# Edits to a minibinder against a DUF5333 domain-containing protein

The target was the DUF5333 domain-containing protein from Marivivens niveibacter.

Target sequence: MTTFAVLIAGASSAAGDLASEPEISGGLINAGIAIEIATQCDSVDVRMIRGALYLRSLEQKAASMGYSETEIDEYIHDSDEKKRLERLARAQLAQMGAVVGNADSYCAVGQTEISANTEIGRLLR

Starting binder sequence: MFKKFKEFLKELLEASKYAEKLRENYEEYKKTGSKEAQERFEARVDELDDYLDEKMDENGLELDDLTDMDPFDFVKEFIKFVLGQ

In silico complex, binder last:
């Protein structure tokens, strides 16, 4: 009885734990923002090598926090979490001035991030 | 879709000295951890990024045209391919 309750309490989803790590989920949102800007703005592109290294750094950070390779793999392949992060990225883009259907607004956001040398801007060119 | 991008990238990197220089500078940076080695590695990253952008533009390609893969699966294969890991 006590063992059963302990096992249930200790079976917290690793995907849920990583979703609560703002450095990990926030980093994924930043990557999503960069991709969306480059998709909507013809004059701004993702730096593919820098982007790949950025995502690798997020995986390494999760590992340094004590998450196993299996836990990290389950988080990054969780389709519901991916949809949630995509919604958050689009909401943040809107706050930054991007207007759906207006490609120039995405270009303006991208150029601002590049000029300010933000984490998002360093993924763009 | 990912197989086509991976084969395209492999052809570009095998025909390009950028990948050799990048791997050399990466190994140097891993070994020493020095600021100078880091700067050389980052410069090679930027050179390869510029080269890839140029070649994708020449072929009318965007990343989305080549893969619908989950970004982390793409990253794992890409880094393994580019850095030899």
């Amino acid at each position: 009885m006590t063992t059963f309750a302990v096992l249930i309490a200790g079976a917290s989803s690793a995907a849920g734990d990583l979703a609560s790590e703002p450095e990990i989920s926030g980093g994924l949102i930043n990557a999503g923002i960069a991709i969306e800007i480059a998709t909507q703005c013809d004059s701004v592109d993702v730096r593919m090598i820098r982007g790949a290294l950025y995502l690798r750094s997020l995986e390494q950070k999760a590992a340094s926090m004590g998450y196993s390779e299996t836990e990290i793999d389950e988080y990054i392949h969780d389709s519901d979490e991916k949809k949630r992060l995509e919604r958050l990225a689009r909401a943040q883009l809107a706050q930054m001035g991007a207007v759906v259907g207006n490609a120039d607004s995405y270009c303006a956001v991208g150029q601002t991030e590049i000029s300010a040398n933000t984490e998002i801007g360093r993924l763009l060119r | 879709m990912f197989k086509k991008f991976k084969e395209f990238l492999k052809e570009l990197l095998e025909a390009s000295k950028y990948a050799e220089k990048l791997r050399e500078n990466y190994e140097e940076y891993k070994k020493t951890g020095s600021k100078e080695a880091q700067e050389r590695f980052e410069a090679r990253v930027d050179e390869l990024d510029d080269y890839l952008d140029e070649k994708m533009d020449e072929n009318g390609l965007e990343l989305d045209d080549l893969t619908d893969m989950d970004p982390f699966d793409f990253v794992k294969e890409f880094i393994k391919f580019v850095l030899g890991q």

All structures and effects on binding are computed estimates that have not been tested by experiment.

1. L66Y with I79V: a better binder than the starting design, by prediction. Binder position 66, in helix 4, made no steady contact as either residue. In helix 5, the smaller V79 still lay against target R56 but no longer reached A52 or L53. Meanwhile, binder L63 met target V46, binder F74 met target A52, and the hydrogen bond to target H77 passed from binder D73 to D70. The edited side chains' own contacts did not explain the gain. This candidate became the working design.

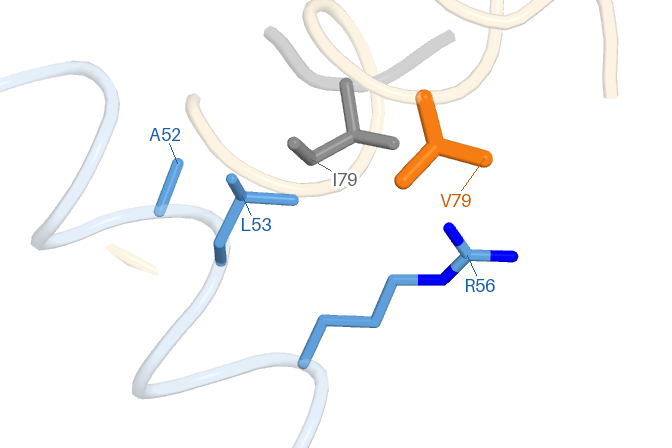
I79V beside target A52, L53 and R56, with the old side chain in gray, the new one in orange and target residues in blue. Dashes in these pictures mark polar contacts in a single prediction; only those that persist from model to model count as bonds in the text.

2. For the K4E, D64A, V75K and Q85E candidate, binding was expected to be stronger than the working design's. In helix 5, K75 kept the valine's packing on target A52 and R56, gave up L55 and formed a salt bridge with E59. At the binder's C-terminus, E85 turned a hydrogen bond with target R56 into a salt bridge. Neither E4 nor A64 made steady contact. The new charge pairs were the likeliest source of the gain, although neither was tested alone. All four edits were carried forward.

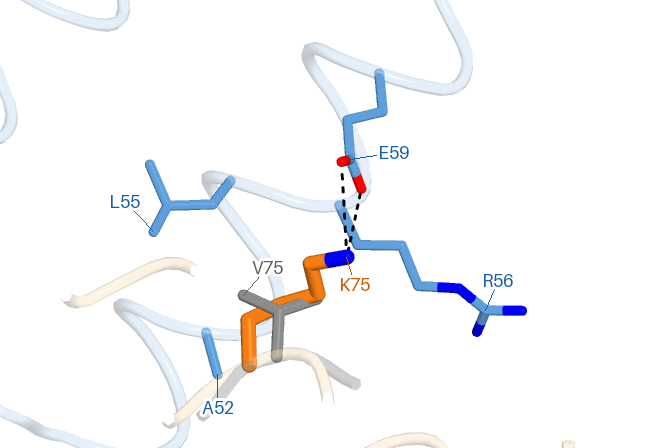
V75K with target A52, L55, R56 and E59.

3. The predicted change in binding for D49N was a large decrease. Binder D49, in helix 3, had packed against target R47 and I49 and hydrogen-bonded to the backbone of M48, I49 and R50. Those residues begin a target helix, where exposed backbone NH groups suit a negatively charged carboxylate. With asparagine, similar in size but neutral, the binder could not be placed reliably, which suggested that the charge mattered. The edit was rejected.

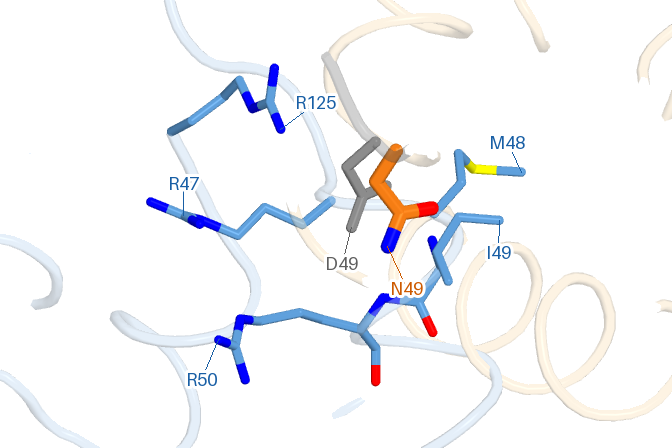
D49N laid onto the earlier design's pose, with target R47, M48, I49, R50 and R125.

4. When D49I was applied, predicted binding went down sharply. The isoleucine side chain cannot form hydrogen bonds, and it kept only the packing against target I49 as the binder took up a different pose. Hydrophobic contact was apparently no substitute for capping the target helix, and D49 was retained.

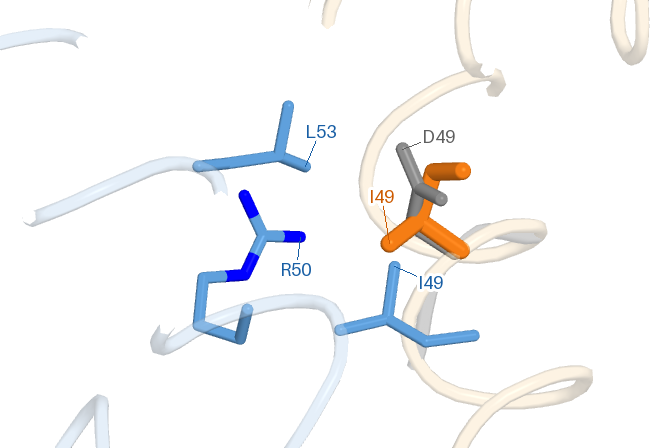
D49I with target I49, R50 and L53, the old binder laid onto the new pose.

5. Together, L48Y, F78E and E85K were predicted to hurt binding severely. Binder Y48 packed against target I49 as the leucine had. In helix 5, however, F78 had covered target I49, A52 and L53, and glutamate made no steady contact with this nonpolar patch. K85 only grazed target R56, replacing a salt bridge with a like charge. The pose shifted, and binder Y26 lost its hydrogen bond to target R56. Either F78E or E85K could plausibly have done much of the damage, and the set was discarded.

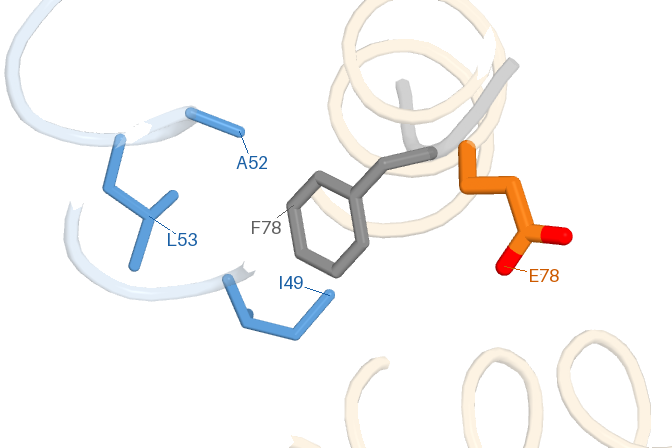
F78E with target I49, A52 and L53.

6. With F41R, L48R, F72W and F78Y, the binder was predicted to bind far worse. No dependable pose emerged, so the new contacts could not be read. In helix 3, binder F41 and L48 had rested on target L53 and I49, and arginines there may have suited neither these nonpolar partners nor the target arginines nearby. Binder F72 and F78 had also packed against the target, and their replacements added bulk or polarity. No single edit could be blamed, and none was kept.

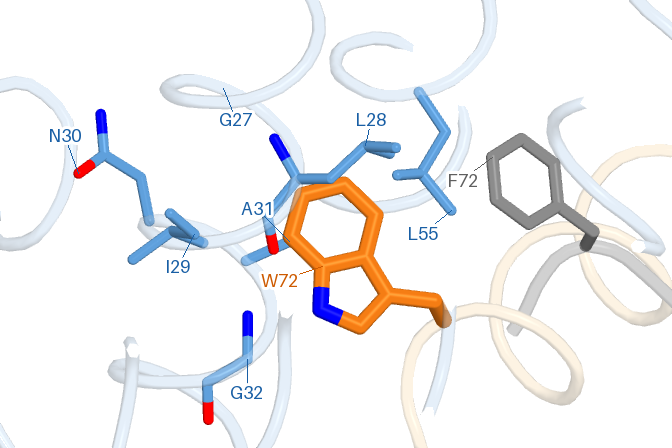
F72W laid onto the earlier design's pose, with target residues G27 to G32 and L55.

7. D53Q: a better binder in the prediction. Binder D53, in helix 3, had placed its negative charge close to that of target D45. The neutral glutamine packed against target D45 and R125, and binder D49 gained a backbone hydrogen bond to target R125. Removing the repulsion while keeping a polar side chain probably accounted for the improvement. The edit joined the working design.

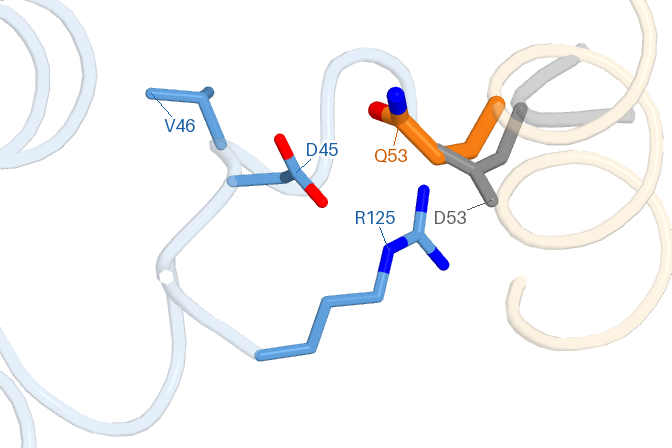
D53Q with target D45, V46 and R125.

8. For the L13F, A15N and L63V candidate, binding was expected to be much stronger than the working design's. In helix 1, F13 reached target I49, with which the leucine had made no steady contact, while position 15 stayed out of the interface. In helix 4, V63 packed against target A38 and T39 in place of V46. Binder Y66 now lay on target I35 and M48, and binder T67 met I35 as binder P71 left it. Broader nonpolar packing was a plausible cause, though the credit could not be divided. All three edits were carried forward.

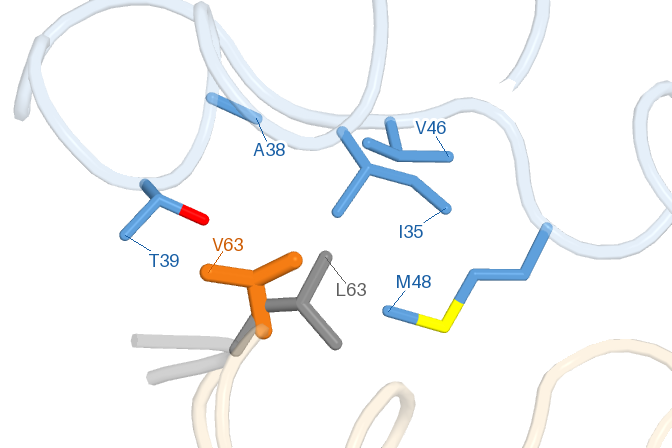
L63V with target I35, A38, T39, V46 and M48.

9. The predicted change in binding for L52F with Y66V was a large decrease. Binder L52, in helix 3, had touched target M48 and I49, whereas phenylalanine kept only M48. Valine at binder position 66 lost the ring's contact with target I35 and only brushed M48. Binder M56 also came away from target M48. Thinner packing around this methionine probably outweighed the contacts gained elsewhere, and the pair was rejected.

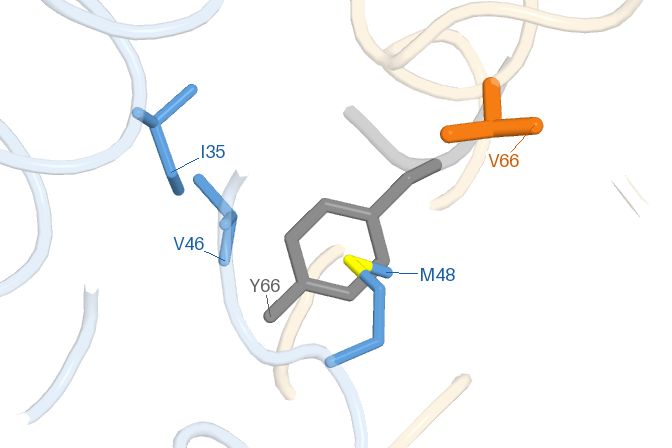
Y66V with target I35, V46 and M48.

10. When F13M, K75F and L83F were applied, predicted binding fell steeply. Binder M13 lost the contact with target I49. F75 spread across target A31, I35, V46, G51, A52 and L55 but gave up the salt bridge to E59, and binder F83 packed more fully on target L53 and R56. Binder Y66 lost target I35 and M48, and binder Y26 lost target R56. The added rings may have displaced better-fitting contacts, so extra hydrophobic surface was no guarantee of a gain. The working design was unchanged.

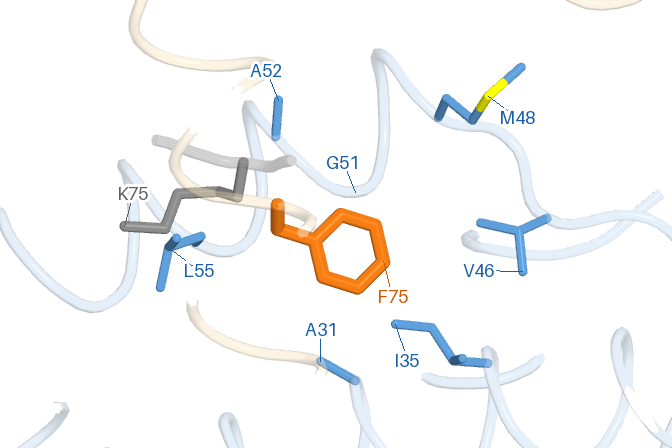
K75F with target A31, I35, V46, M48, G51, A52 and L55, the old binder laid onto the new pose.

11. The combination of Y26V, E42R and Q53V was predicted to hurt binding greatly. Valine at binder position 26, in helix 2, had no hydroxyl to continue the hydrogen bond to target R56. Binder E42 had been in marginal contact with target R50, and the like-charged arginine made no steady contact. Binder V53 left target D45 and only skimmed R125. Each edit removed a polar group suited to a charged part of the target, which may explain the combined loss. None was retained.

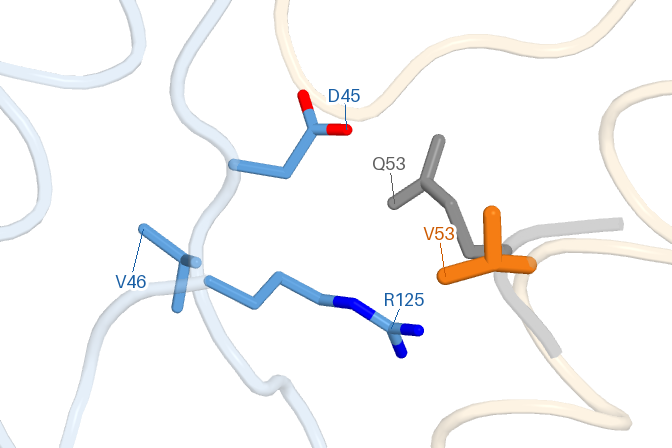
Q53V with target D45, V46 and R125.

12. With F72R alone, the binder was predicted to bind far worse. The phenylalanine, in helix 5, had nestled against target L28, L55, E59 and I76. Arginine kept contact with target I76 and hydrogen-bonded to its backbone but lost the other partners. A hydrogen bond evidently did not make up for the ring's packing in this largely nonpolar site, and F72 stayed.

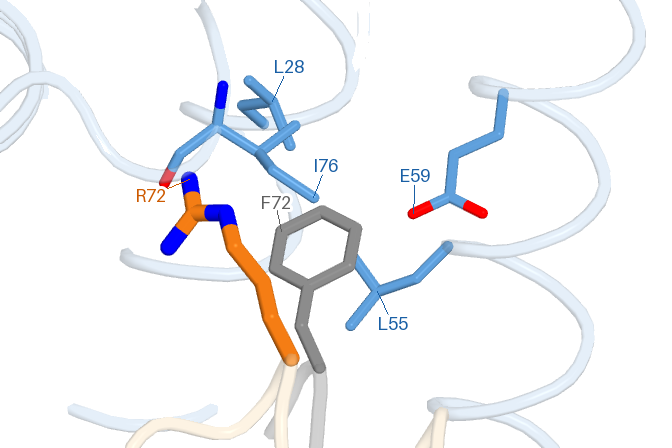
F72R with target L28, L55, E59 and I76.

13. F41E, D49S, D70G and K75N: a far worse binder, by prediction. Binder E41 traded packing on target L53 for a salt bridge with R56, and binder S49 hydrogen-bonded to target R50 without reproducing the helix cap. Binder G70 lost a salt bridge with target K82. Binder N75 lost the one with target E59, bonding instead to the backbone of A52. The pose shifted, and binder F13 and V45 left target I49. The result agreed with the earlier losses at position 49 but could not be assigned to that edit alone. The candidate was dropped.

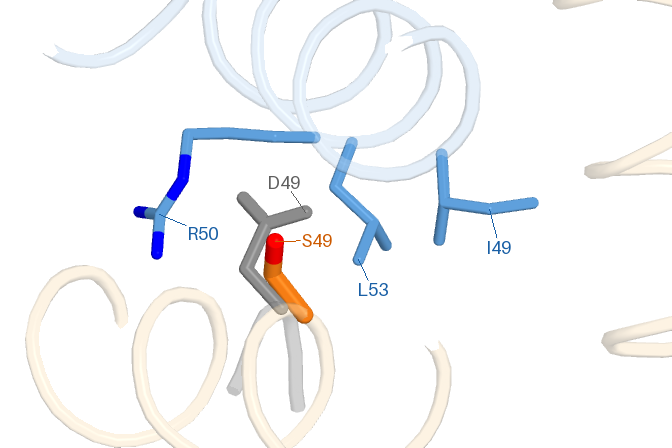
D49S with target I49, R50 and L53, the old binder laid onto the new pose.

14. For the Y26R and D46L candidate, binding was expected to be much weaker than the working design's. Binder R26 lost the hydrogen bond to target R56, which it would tend to repel. Binder D46, in helix 3, had formed salt bridges with target R47 and R50, whereas leucine merely packed on R50 and L53. Binder F41 and V45 also lost packing. New polar contacts elsewhere apparently did not compensate, and neither edit was kept.

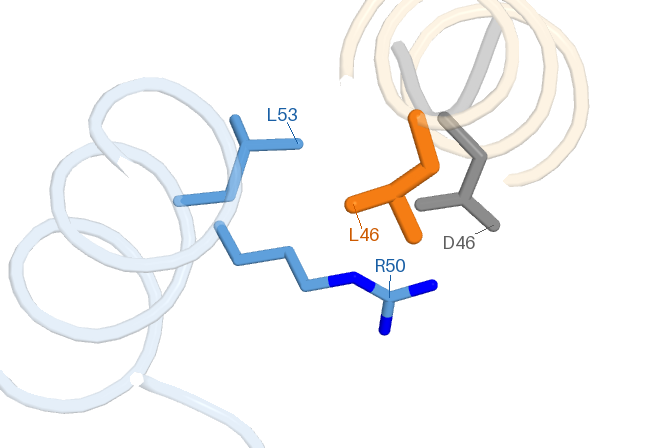
D46L with target R50 and L53, the old binder laid onto the new pose.

15. The predicted change in binding for F13L, D46E and Y66F was a large decrease. Binder L13 fell short of target I49. Binder E46 kept the negative charge, yet lost both salt bridges and only grazed target R47, suggesting that side-chain length mattered. Binder F66 made no steady contact, and its neighbors V63 and T67 lost target A38 and I35, respectively. Although each edit was conservative, the set was rejected.

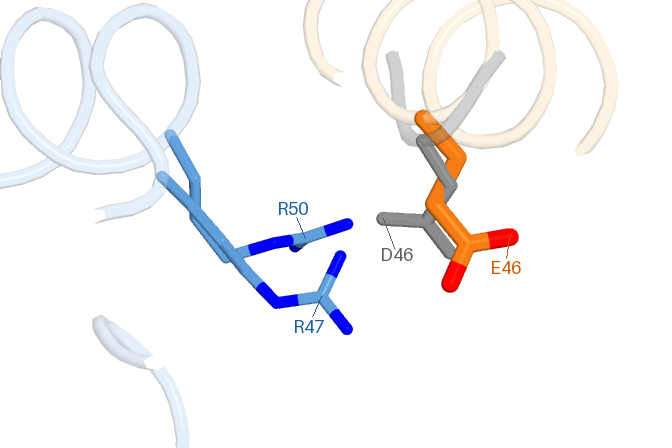
D46E with target R47 and R50.

16. When D50E was applied, predicted binding went down. Binder D50, in helix 3, had formed a salt bridge with target R125, which the longer glutamate hardly reached into contact with. A new salt bridge between binder E42 and target R50 did not offset the loss. The shorter acid seemed to position its charge better and was retained.

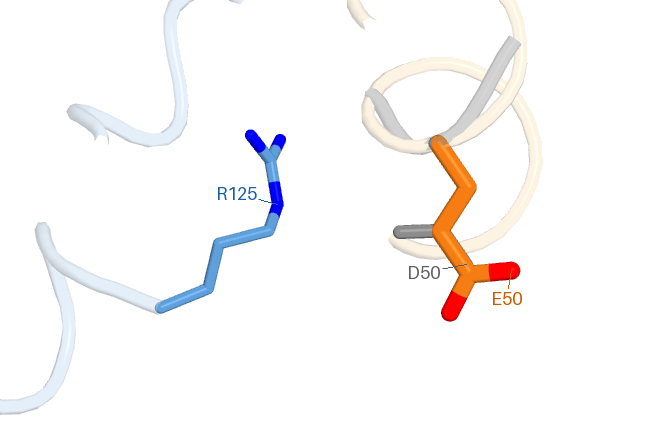
D50E with target R125.

17. Together, F13Y, L52S, V63I and F78R were predicted to hurt binding severely. Binder Y13 lost target I49, and the small, polar S52 kept only a slight touch on target M48 and I49. Binder I63 no longer met target A38 or T39, and binder R78 left the patch formed by target I49, A52 and L53. The pose shifted. The broad loss of nonpolar packing was the probable cause, and the edits were discarded.

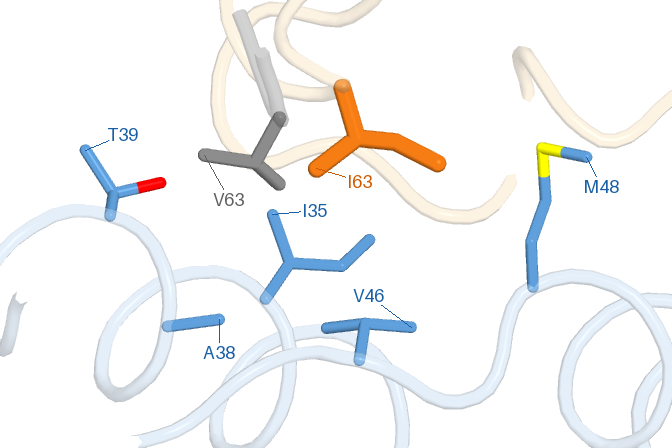
V63I with target I35, A38, T39, V46 and M48.

The best design was candidate 8, which carried K4E, L13F, A15N, D53Q, L63V, D64A, L66Y, V75K, I79V and Q85E. It was predicted to bind far better than the starting design, and its interface was modeled with confidence.

Final binder sequence: MFKEFKEFLKELFENSKYAEKLRENYEEYKKTGSKEAQERFEARVDELDDYLQEKMDENGLEVADYTDMDPFDFKKEFVKFVLGE

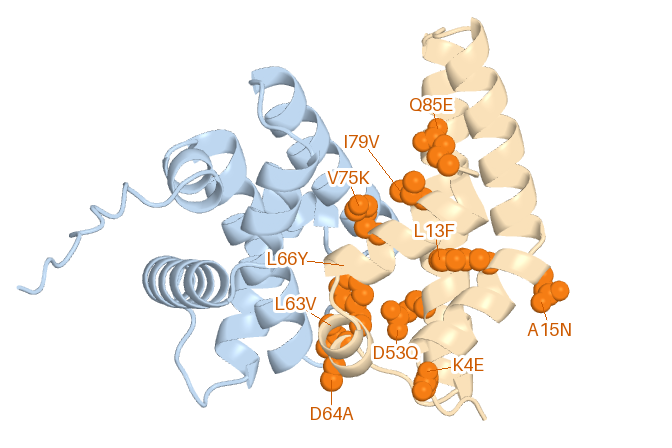
The final complex, with the target in pale blue, the binder in pale orange and side chains that differ from the start as orange spheres.

Against this target, the predictions favored a nonpolar core surrounded by precisely placed polar groups. Single edits gave the clearest evidence. They favored aspartate at binder position 49 to cap the target helix at M48 to R50, and phenylalanine at binder position 72 against target L28, L55 and I76. They also favored aspartate over glutamate at binder position 50, facing target R125, and neutral glutamine over aspartate at binder position 53, beside target D45.

Support for the other positions came from combined edits and was less direct. The favored design covered target M48, I49, A52 and L53 with nonpolar side chains, including binder F13, F41, L48, L52 and F78, and set binder V63 and Y66 against the target helix bearing I35, A38 and T39. Around this core, binder D46 paired with target R47 and R50, binder K75 with target E59, binder D70 with target K82, and binder Y26 and E85 with target R56. The predictions disfavored charged residues on the nonpolar patches, like charges near target D45 or the target arginines, added bulk that displaced existing contacts, and longer acids where an aspartate already formed salt bridges.